A largely hydrophobic protein surface poses a problem of specificity: nonpolar side chains can settle against it in many ways, while any polar group buried along with them must find a partner to replace the water it loses. The target here, a cyclic nucleotide-binding domain-containing protein from Alphaproteobacteria, offered such a surface, a helical patch rich in leucine, isoleucine and phenylalanine with polar residues around it. All structures were generated by modelling, and all effects on binding were predicted from them rather than measured.

Target sequence: MHCNSLNNNHTNILSSSKKTQLFRKNQTIYSEKEKINNIFIILDGFVESSSSKKCSQKKITLQKGSSLGLIDTILDRPYSRNMCAKSTVSLAVIDKDFLKDILFNNSFSSVLIKSLVIDIDNKYPHTWS

Starting binder, a 63-residue miniprotein: DKKELIETLEELHKAFSKNHPSLAKLIKKAIKEAKGNNDKKSKIILKIVIFLLKLRLKLDKKN

Folding the sequences together gives this model.
Amino acid sequence: MHCNSLNNNHTNILSSSKKTQLFRKNQTIYSEKEKINNIFIILDGFVESSSSKKCSQKKITLQKGSSLGLIDTILDRPYSRNMCAKSTVSLAVIDKDFLKDILFNNSFSSVLIKSLVIDIDNKYPHTWS
Amino acid sequence: DKKELIETLEELHKAFSKNHPSLAKLIKKAIKEAKGNNDKKSKIILKIVIFLLKLRLKLDKKN
């Protein structure tokens, strides 16, 4: 009975816990066609992006600062690429629903993000995630 | 830091002004919006915008 020690909540703090996930070299982060649940940001290391689809077979090496699954989330589709750790990798984990809540409004930032995603994916379908 | 993110967006705004005037106008409006908003979600949004803008510029530079 140790998991439920709670104080009375008297502050209205937005709960935002940063979660970090570590991967070893050659470990799969996610695979194409899997149901998307999270977006990731590379904090350290290298990730190889690949696909079995003919139109987007190029392998792309991604590094610190790149996001994984962002374009797929905005387009409301499954993961479009295979992501594999090419080194030891540290990823920030972001809940898909948190991102969707941010983007379901008419702010200039939300419109800009949606416009950029559509433009990038139209030019290079299933190449960037 | 949010100030550094906004400075980066200002530079990206300039980079888009010549060849992408409609996007540049939207970038400028997003910068003004961000300056008026101090919550934590604003930083995450700015990082996403910066990532996508840098990616979009990279695609313009293909030889």
């Amino acid at each position: 009975m140790h998991c439920n020690s709670l104080n009375n909540n008297h502050t209205n703090i937005l709960s935002s816990s940063k979660k970090t996930q570590l991967f070893r070299k050659n470990q799969t982060i996610y695979s194409e066609k899997e149901k998307i649940n999270n977006i990731f940001i590379i904090l350290d290391g290298f990730v190889e992006s690949s696909s079995s689809k003919k139109c987007s077979q190029k392998k792309i090496t991604l590094q610190k600062g790149s996001s994984l699954g962002l374009i797929d989330t905005i387009l409301d589709r499954p993961y479009s690429r295979n992501m594999c750790a090419k080194s030891t990798v540290s990823l920030a984990v972001i809940d898909k629903d948190f991102l969707k809540d941010i983007l379901f409004n008419n702010s200039f930032s939300s419109v800009l993000i949606k416009s950029l995603v559509i433009d990038i994916d139209n030019k290079y379908p299933h190449t960037w995630s | 830091d949010k100030k550094e993110l906004i400075e980066t967006l200002e530079e990206l705004h300039k980079a888009f002004s010549k060849n992408h005037p409609s996007l540049a106008k939207l970038i400028k409006k997003a910068i003004k919006e961000a300056k008026g908003n101090n919550d934590k979600k604003s930083k995450i949004i700015l990082k996403i915008v910066i990532f996508l803008l840098k990616l979009r510029l990279k695609l313009d530079k293909k030889n």

The binder met the target with its second and third helices. Each variant was made from the best design so far, called the incumbent, and compared with it.

## Position 58

The first variant had histidine in place of Lys58, a third-helix residue that only grazed the target's Trp128. It was predicted to bind about as strongly as the incumbent and was not kept. The histidine lay against the tryptophan, but this peripheral contact apparently added little.

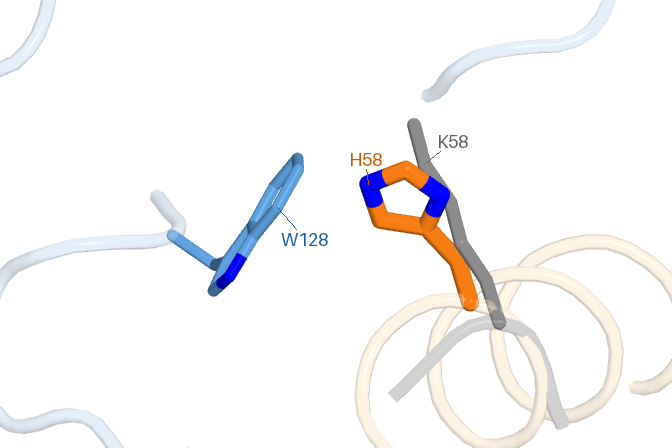
Histidine in place of Lys58 beside target Trp128, with the old side chain gray, the new one orange and the target blue, as in all the close-ups. Only one of the repeated predictions is pictured each time, with dashes for its possible hydrogen bonds; the text goes by what most predictions agree on, which may be fewer bonds.

## Position 45

Phenylalanine in place of Ile45 enlarged a third-helix residue that brushed target Ile102, Ser109 and Ile113. In predicted binding, this made the binder inferior to the incumbent. The ring reached target Leu103, Ser109 and Ile113, but on the second helix Ile27 lost target Leu112 and Glu33 lost its hydrogen bond to the target's Phe108 backbone. The rigid ring may have pushed that helix out of position.

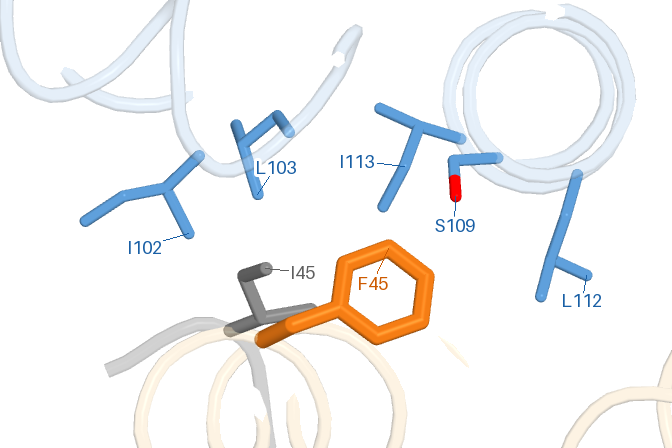
Phenylalanine in place of Ile45, with target Ile102, Leu103, Ser109 and Ile113.

## Positions 29, 30, 33 and 52

This variant carried tryptophan in place of both Lys29 and Glu33, glutamine in place of Ala30, and valine in place of Leu52. The second-helix trio had touched target Phe108, with Glu33 hydrogen-bonding to the backbone there and to Ser109; Leu52 had lain among target Leu70, Ile113, Leu116 and Val117.

Predicted binding was diminished. Gln30 bonded to target Ser109, but Glu33's hydrogen bonds were gone and Val52 fell short of target Leu70 and Ile113. Either loss could have contributed.

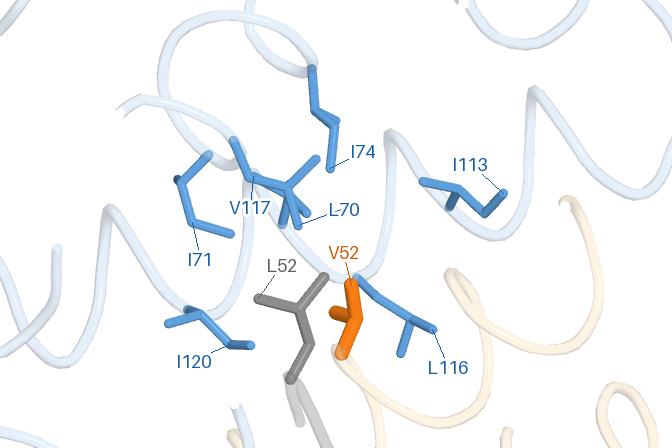
Valine in place of Leu52, with target Leu70, Ile113, Leu116 and Val117.

## Positions 26, 29, 45 and 59

Valine in place of both Leu26 and Leu59 came with glutamate in place of Lys29 and alanine in place of Ile45. Leu26 had covered target Phe108, Val111 and Leu112, and Leu59 target Ile120, Tyr124 and Trp128; Lys29 had rested on Phe108, and Ile45 had made only light contact.

The predicted result was a loss. Val26 kept only target Leu112, and Val59 exchanged target Ile120 for Lys123. Shorter side chains probably buried less nonpolar surface, though no mutation was isolated.

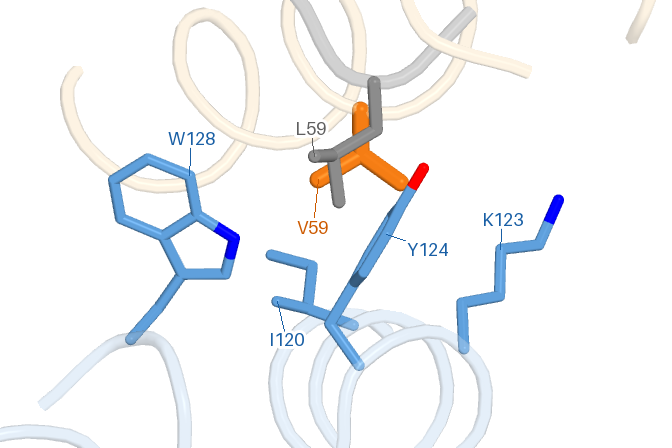
Valine in place of Leu59, with target Ile120, Lys123, Tyr124 and Trp128.

## Positions 23, 30, 33 and 59

Isoleucine in place of Leu23, which touched target Leu116, joined lysine in place of Ala30 and leucine in place of Glu33, both beside target Phe108, and alanine in place of Leu59, by target Trp128.

Against the incumbent, the variant lost heavily on predicted affinity. Ile23 had no lasting contact, Leu33 could not reproduce the glutamate's hydrogen bonds, and Ala59 retained only target Tyr124. A bond from Lys30 to target Ser109 seemingly could not offset these losses.

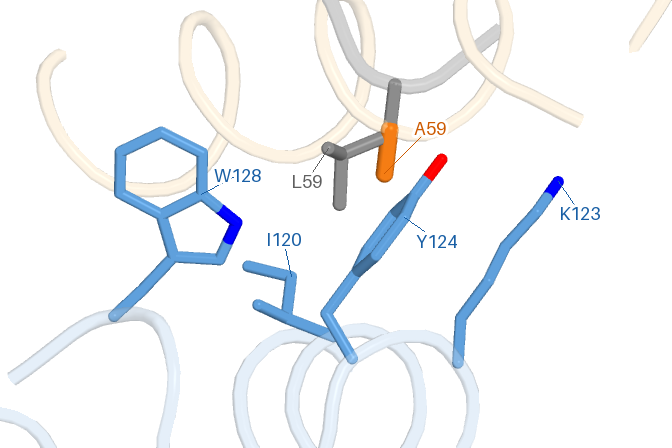
Alanine in place of Leu59, with target Ile120, Tyr124 and Trp128.

## Position 45 again

Serine in place of Ile45 put a small polar group where the isoleucine had skimmed target Ile102, Ser109 and Ile113. Predicted affinity was essentially unaltered, and the incumbent stayed. Serine also made only glancing contacts, suggesting that the isoleucine had contributed little.

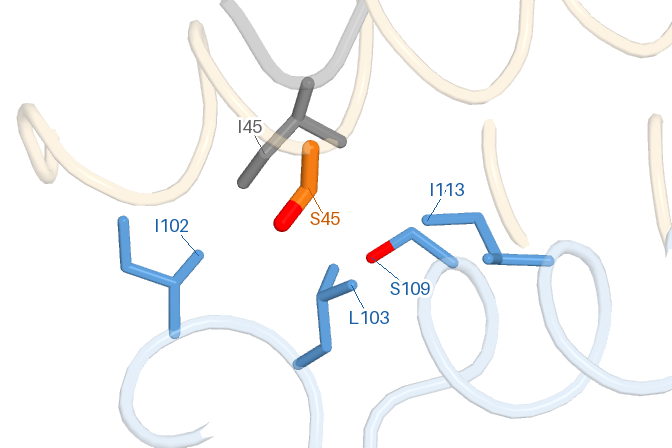
Serine in place of Ile45, with target Ile102, Leu103, Ser109 and Ile113.

## Positions 23, 33, 41 and 55

The mutations were isoleucine in place of Leu23, aspartate in place of Glu33, tyrosine in place of Lys41 and valine in place of Leu55. The old residues had met, respectively, target Leu116; Ser107 through Ser109; Phe98 and Ile102; and Ile120 and Trp128.

The variant was predicted to bind less strongly than the incumbent. Ile23, Tyr41 and Val55 kept their predecessors' partners, whereas Asp33 merely grazed target Asn106. Aspartate has glutamate's charge but is a methylene shorter, so lost reach was a plausible, though unisolated, cause.

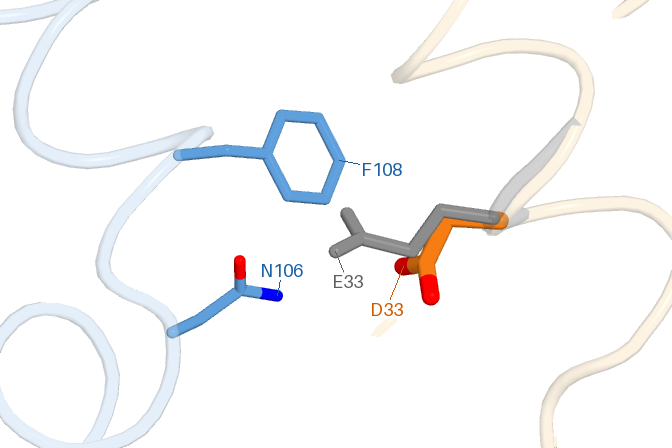
Aspartate in place of Glu33, with target Asn106 and Phe108, the old binder laid onto the new pose.

## Position 29

Tryptophan in place of Lys29, which rested on target Phe108, was tried alone. In predicted binding it left the binder far inferior to the incumbent. The tryptophan still touched Phe108, but the binder's Ala30 no longer did, and Arg56 and Leu59 lost target Leu116 and Ile120, respectively. The bulky ring may have shifted the whole binder, although an earlier variant containing it had suffered less.

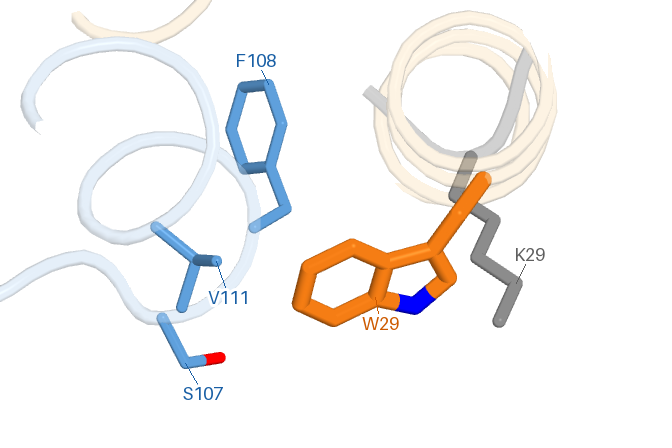
Tryptophan in place of Lys29, with target Ser107, Phe108 and Val111.

## Position 56

Isoleucine in place of Arg56 removed a third-helix side chain that lay along target Leu116 and formed a salt bridge with Asp119, close to the like-charged Lys123. Predicted binding was greatly diminished. Isoleucine touched target Leu116 and Ile120, but the bridge was gone and second-helix contacts with target Val111 and Leu112 thinned. The charge pair had probably helped to fix the binder's orientation.

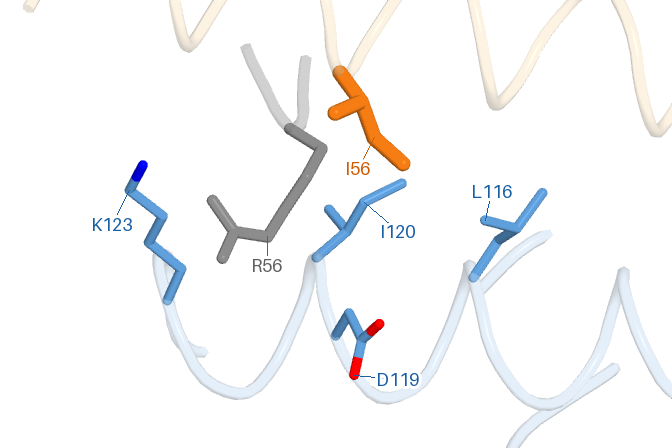
Isoleucine in place of Arg56, with target Leu116, Asp119, Ile120 and Lys123.

## Position 41

Valine in place of Lys41 shortened a side chain that spanned target Phe98 and Ile102. The prediction was a large loss. No reliable arrangement of the complex emerged, so contacts could not explain it. Valine's short reach and poor fit to helices, here near the start of the third, were possible causes.

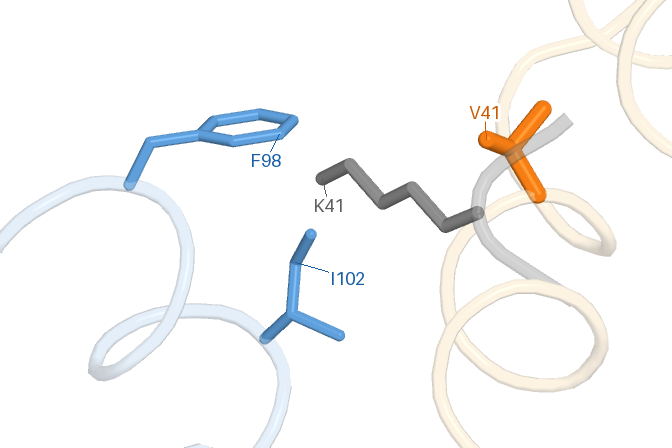
Valine in place of Lys41, with target Phe98 and Ile102.

## Positions 27, 29, 30 and 41

Tyrosine in place of Ile27 and asparagine in place of Ala30 accompanied tryptophan in place of both Lys29 and Lys41. Ile27 had touched target Leu112, Lys29 and Ala30 target Phe108, and Lys41 target Phe98 and Ile102.

The variant lost by a wide margin on predicted affinity, and its placement was uncertain. Crowding was plausible, since every side chain grew and Trp29 had already been costly alone.

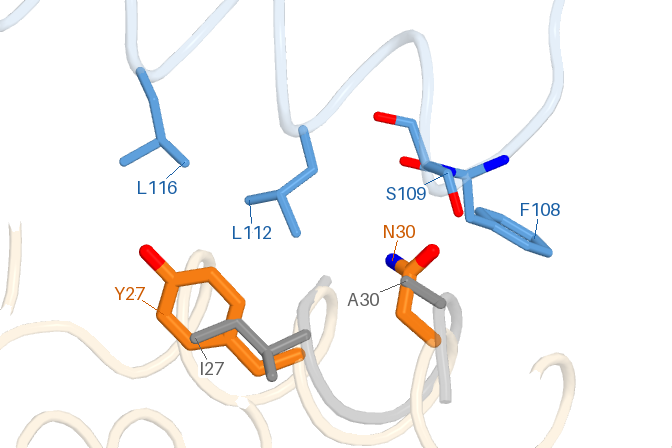
Asparagine in place of Ala30 and tyrosine in place of Ile27, with target Phe108, Ser109 and Leu112, the variant laid onto the earlier design's pose.

## Positions 23, 26, 30 and 55

This variant had alanine in place of Leu23, isoleucine in place of Leu26, aspartate in place of Ala30 and phenylalanine in place of Leu55. The second-helix residues had together covered target Phe108, Val111, Leu112 and Leu116, and Leu55 had met target Ile120 and Trp128.

Predicted affinity was severely compromised. Phe55 kept both partners and Asp30 bonded to target Ser109, but Ala23 lost steady contact, Ile26 held only target Leu112, and Glu33 lost its bond to the target's Phe108 backbone. The damage seemed to lie mainly along the second helix.

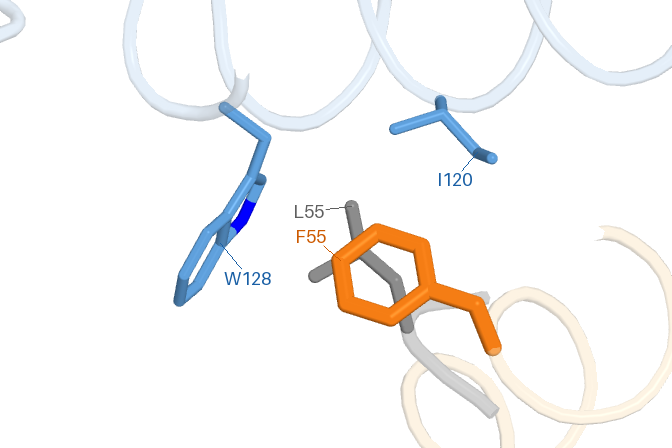
Phenylalanine in place of Leu55, with target Ile120 and Trp128.

## Position 53

Glutamine in place of Leu53 put an amide where the third helix touched target Leu116. The variant was predicted to bind far less strongly than the incumbent, and no dependable model of the complex was obtained. Burying an unpaired polar group may have disturbed the interface or the binder's own core.

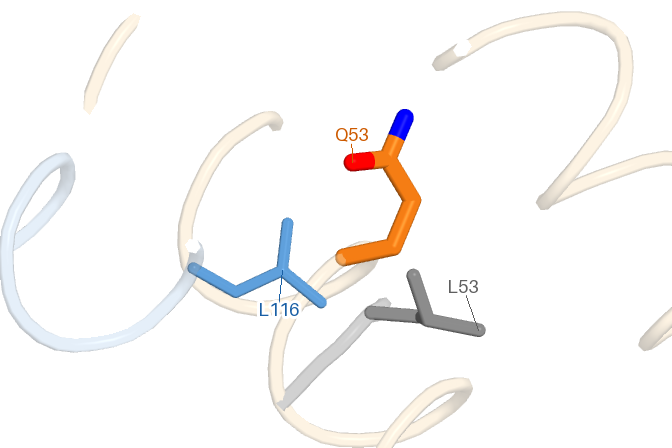
Glutamine in place of Leu53, with target Leu116.

## Positions 22, 42, 54 and 62

Lysine in place of Ser22, asparagine in place of Ser42 and arginine in place of Lys54 changed residues with no steady target contact. Glutamine in place of Lys62 removed a charge near the target's Lys58.

In predicted binding the variant was on par with the incumbent, which stayed. Gln62 brushed target Tyr124 and the others remained unengaged. Any repulsion relieved was probably weak, as is usual between exposed charges.

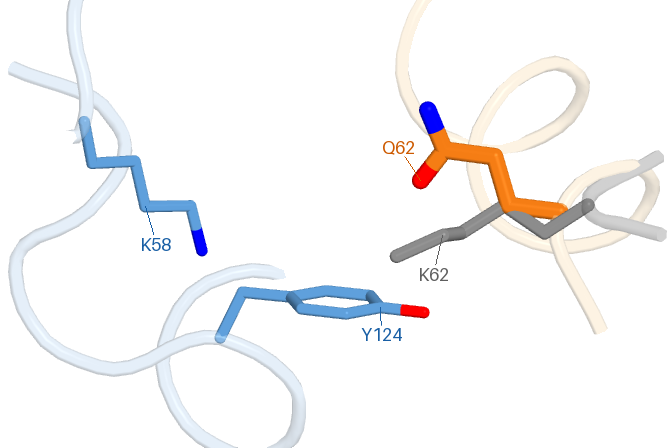
Glutamine in place of Lys62, with target Lys58 and Tyr124.

## Position 51

Tyrosine in place of Phe51 added a hydroxyl to a third-helix ring lying against target Ser66, Ser67 and Leu70. Predicted binding was enhanced, and the variant became the incumbent. The ring kept its partners and gained a hydrogen bond to the target's Ser67 backbone. The benefit probably came from adding a directional interaction without sacrificing packing.

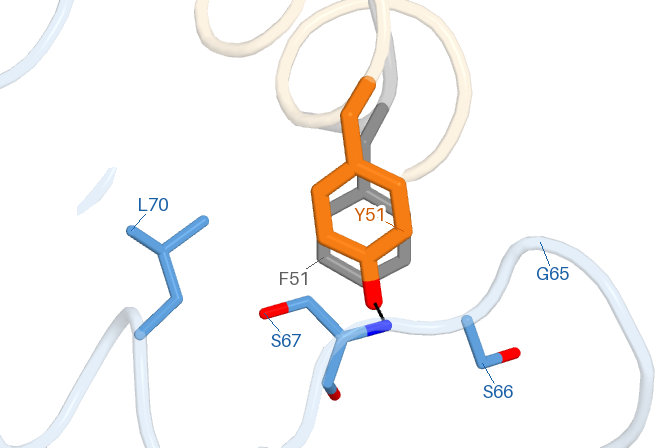
Tyrosine in place of Phe51, with target Gly65, Ser66, Ser67 and Leu70.

## Position 55

On the Tyr51 design, methionine in place of Leu55 changed a neighbour of target Ile120 and Trp128. The prediction was no appreciable change, and leucine was retained. Methionine kept both partners, suggesting that a flexible nonpolar chain of similar size served equally well.

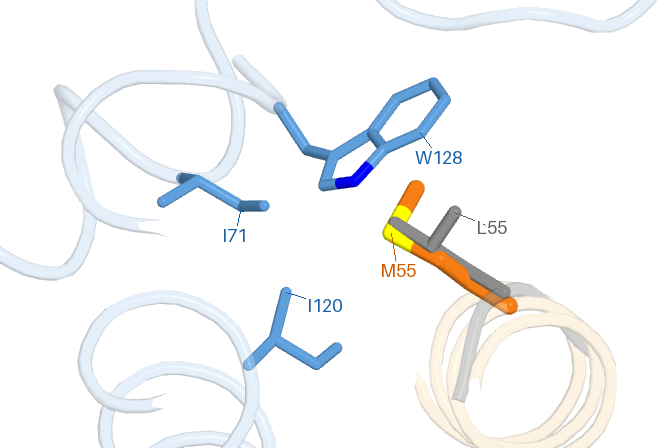
Methionine in place of Leu55, with target Ile71, Ile120 and Trp128.

## Positions 23, 45, 47 and 49

The mutations were phenylalanine in place of Leu23, leucine in place of Ile45, glutamate in place of Lys47 and alanine in place of Val49. In the incumbent, Leu23 touched target Leu116, Ile45 target Ile102, and Val49 target Leu112 and Ile113, while Lys47 had no steady partner.

The variant won on predicted affinity and became the incumbent. Phe23 spread over target Ser115, Leu116 and Asp119, and Leu45 met target Ile102, Leu103, Ser109 and Ile113. Ala49 kept target Ile113, while Leu53 took up target Leu112. Glu47 lay along target His10 to Asn12, hydrogen-bonding to the Asn12 side chain and the Asn12 and Ile13 backbone. Broader packing and new polar contacts may both have helped, but credit could not be divided.

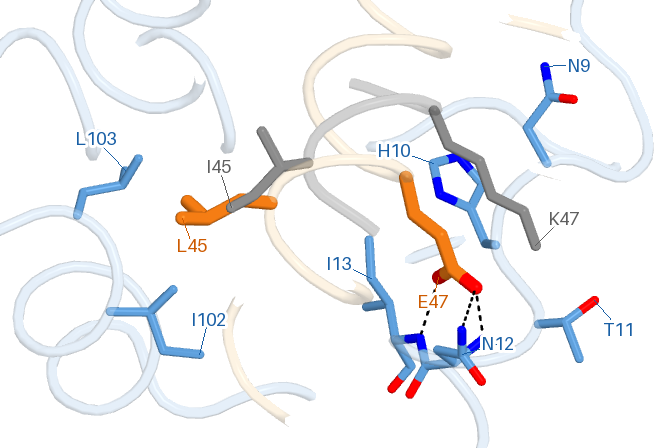
Leucine in place of Ile45 and glutamate in place of Lys47, with target His10 to Ile13, Ile102 and Leu103.

## Position 47

Glutamine in place of Glu47 neutralized the residue bonded to target Asn12 and Ile13. Predicted affinity was about unaltered, and glutamate stayed. Glutamine only skimmed target Thr11 to Ile13, without those hydrogen bonds. They therefore seemed dispensable, which suggested that the preceding gain owed more to the other mutations or to removing the lysine.

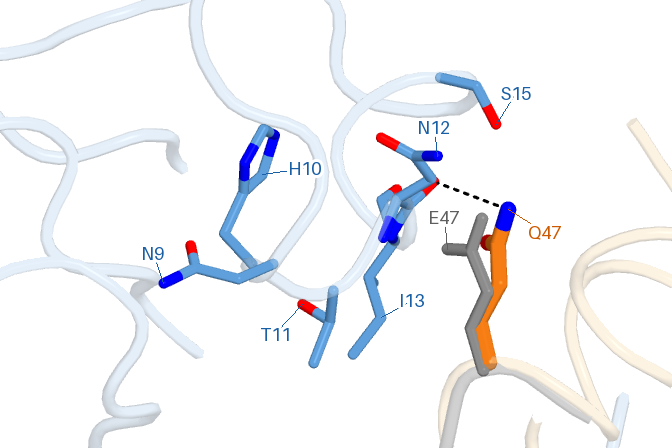
Glutamine in place of Glu47, with target Thr11, Asn12 and Ile13.

## The resulting design

The best design carried Phe23, Leu45, Glu47, Ala49 and Tyr51. Its interface was modelled with confidence, and it was predicted to bind far better than the starting design.

Final sequence: DKKELIETLEELHKAFSKNHPSFAKLIKKAIKEAKGNNDKKSKILLEIAIYLLKLRLKLDKKN

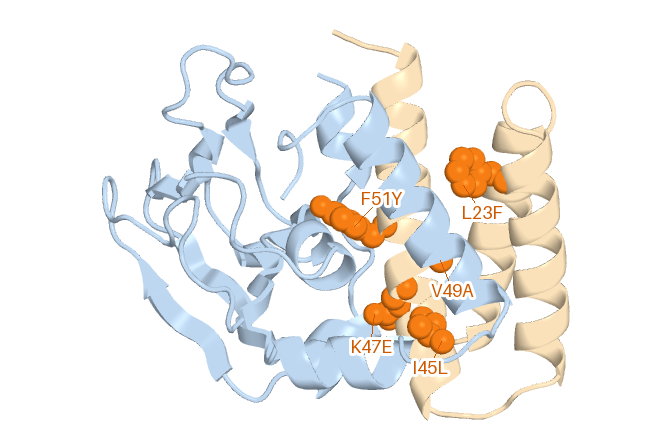
The whole final complex, with the target pale blue, the binder pale orange and side chains that differ from the start as orange spheres.

The predictions favored a continuous nonpolar face against the target's Leu70, Leu112, Ile113, Leu116 and Ile120. The binder's Ile48, Leu52 and Leu53 formed its centre, flanked by Leu26, Ile27 and Leu59, with leucine or methionine at 55. Phe23, Leu45 and Ala49 were favored as part of a set.

Around this face, the predictions favored well-placed polar groups on the binder: tyrosine at 51 for the target's Ser67 backbone, arginine at 56 for its Asp119 and, on the evidence of combined mutations only, glutamate at 33 for its Phe108 backbone and Ser109. Glutamate and glutamine both served at 47.

They disfavored tryptophan at binder position 29, valine at 41, phenylalanine at 45, glutamine at 53 and loss of the salt bridge at 56. Variants that shortened the leucines at 23, 52 or 59 also fared poorly, though always alongside other mutations.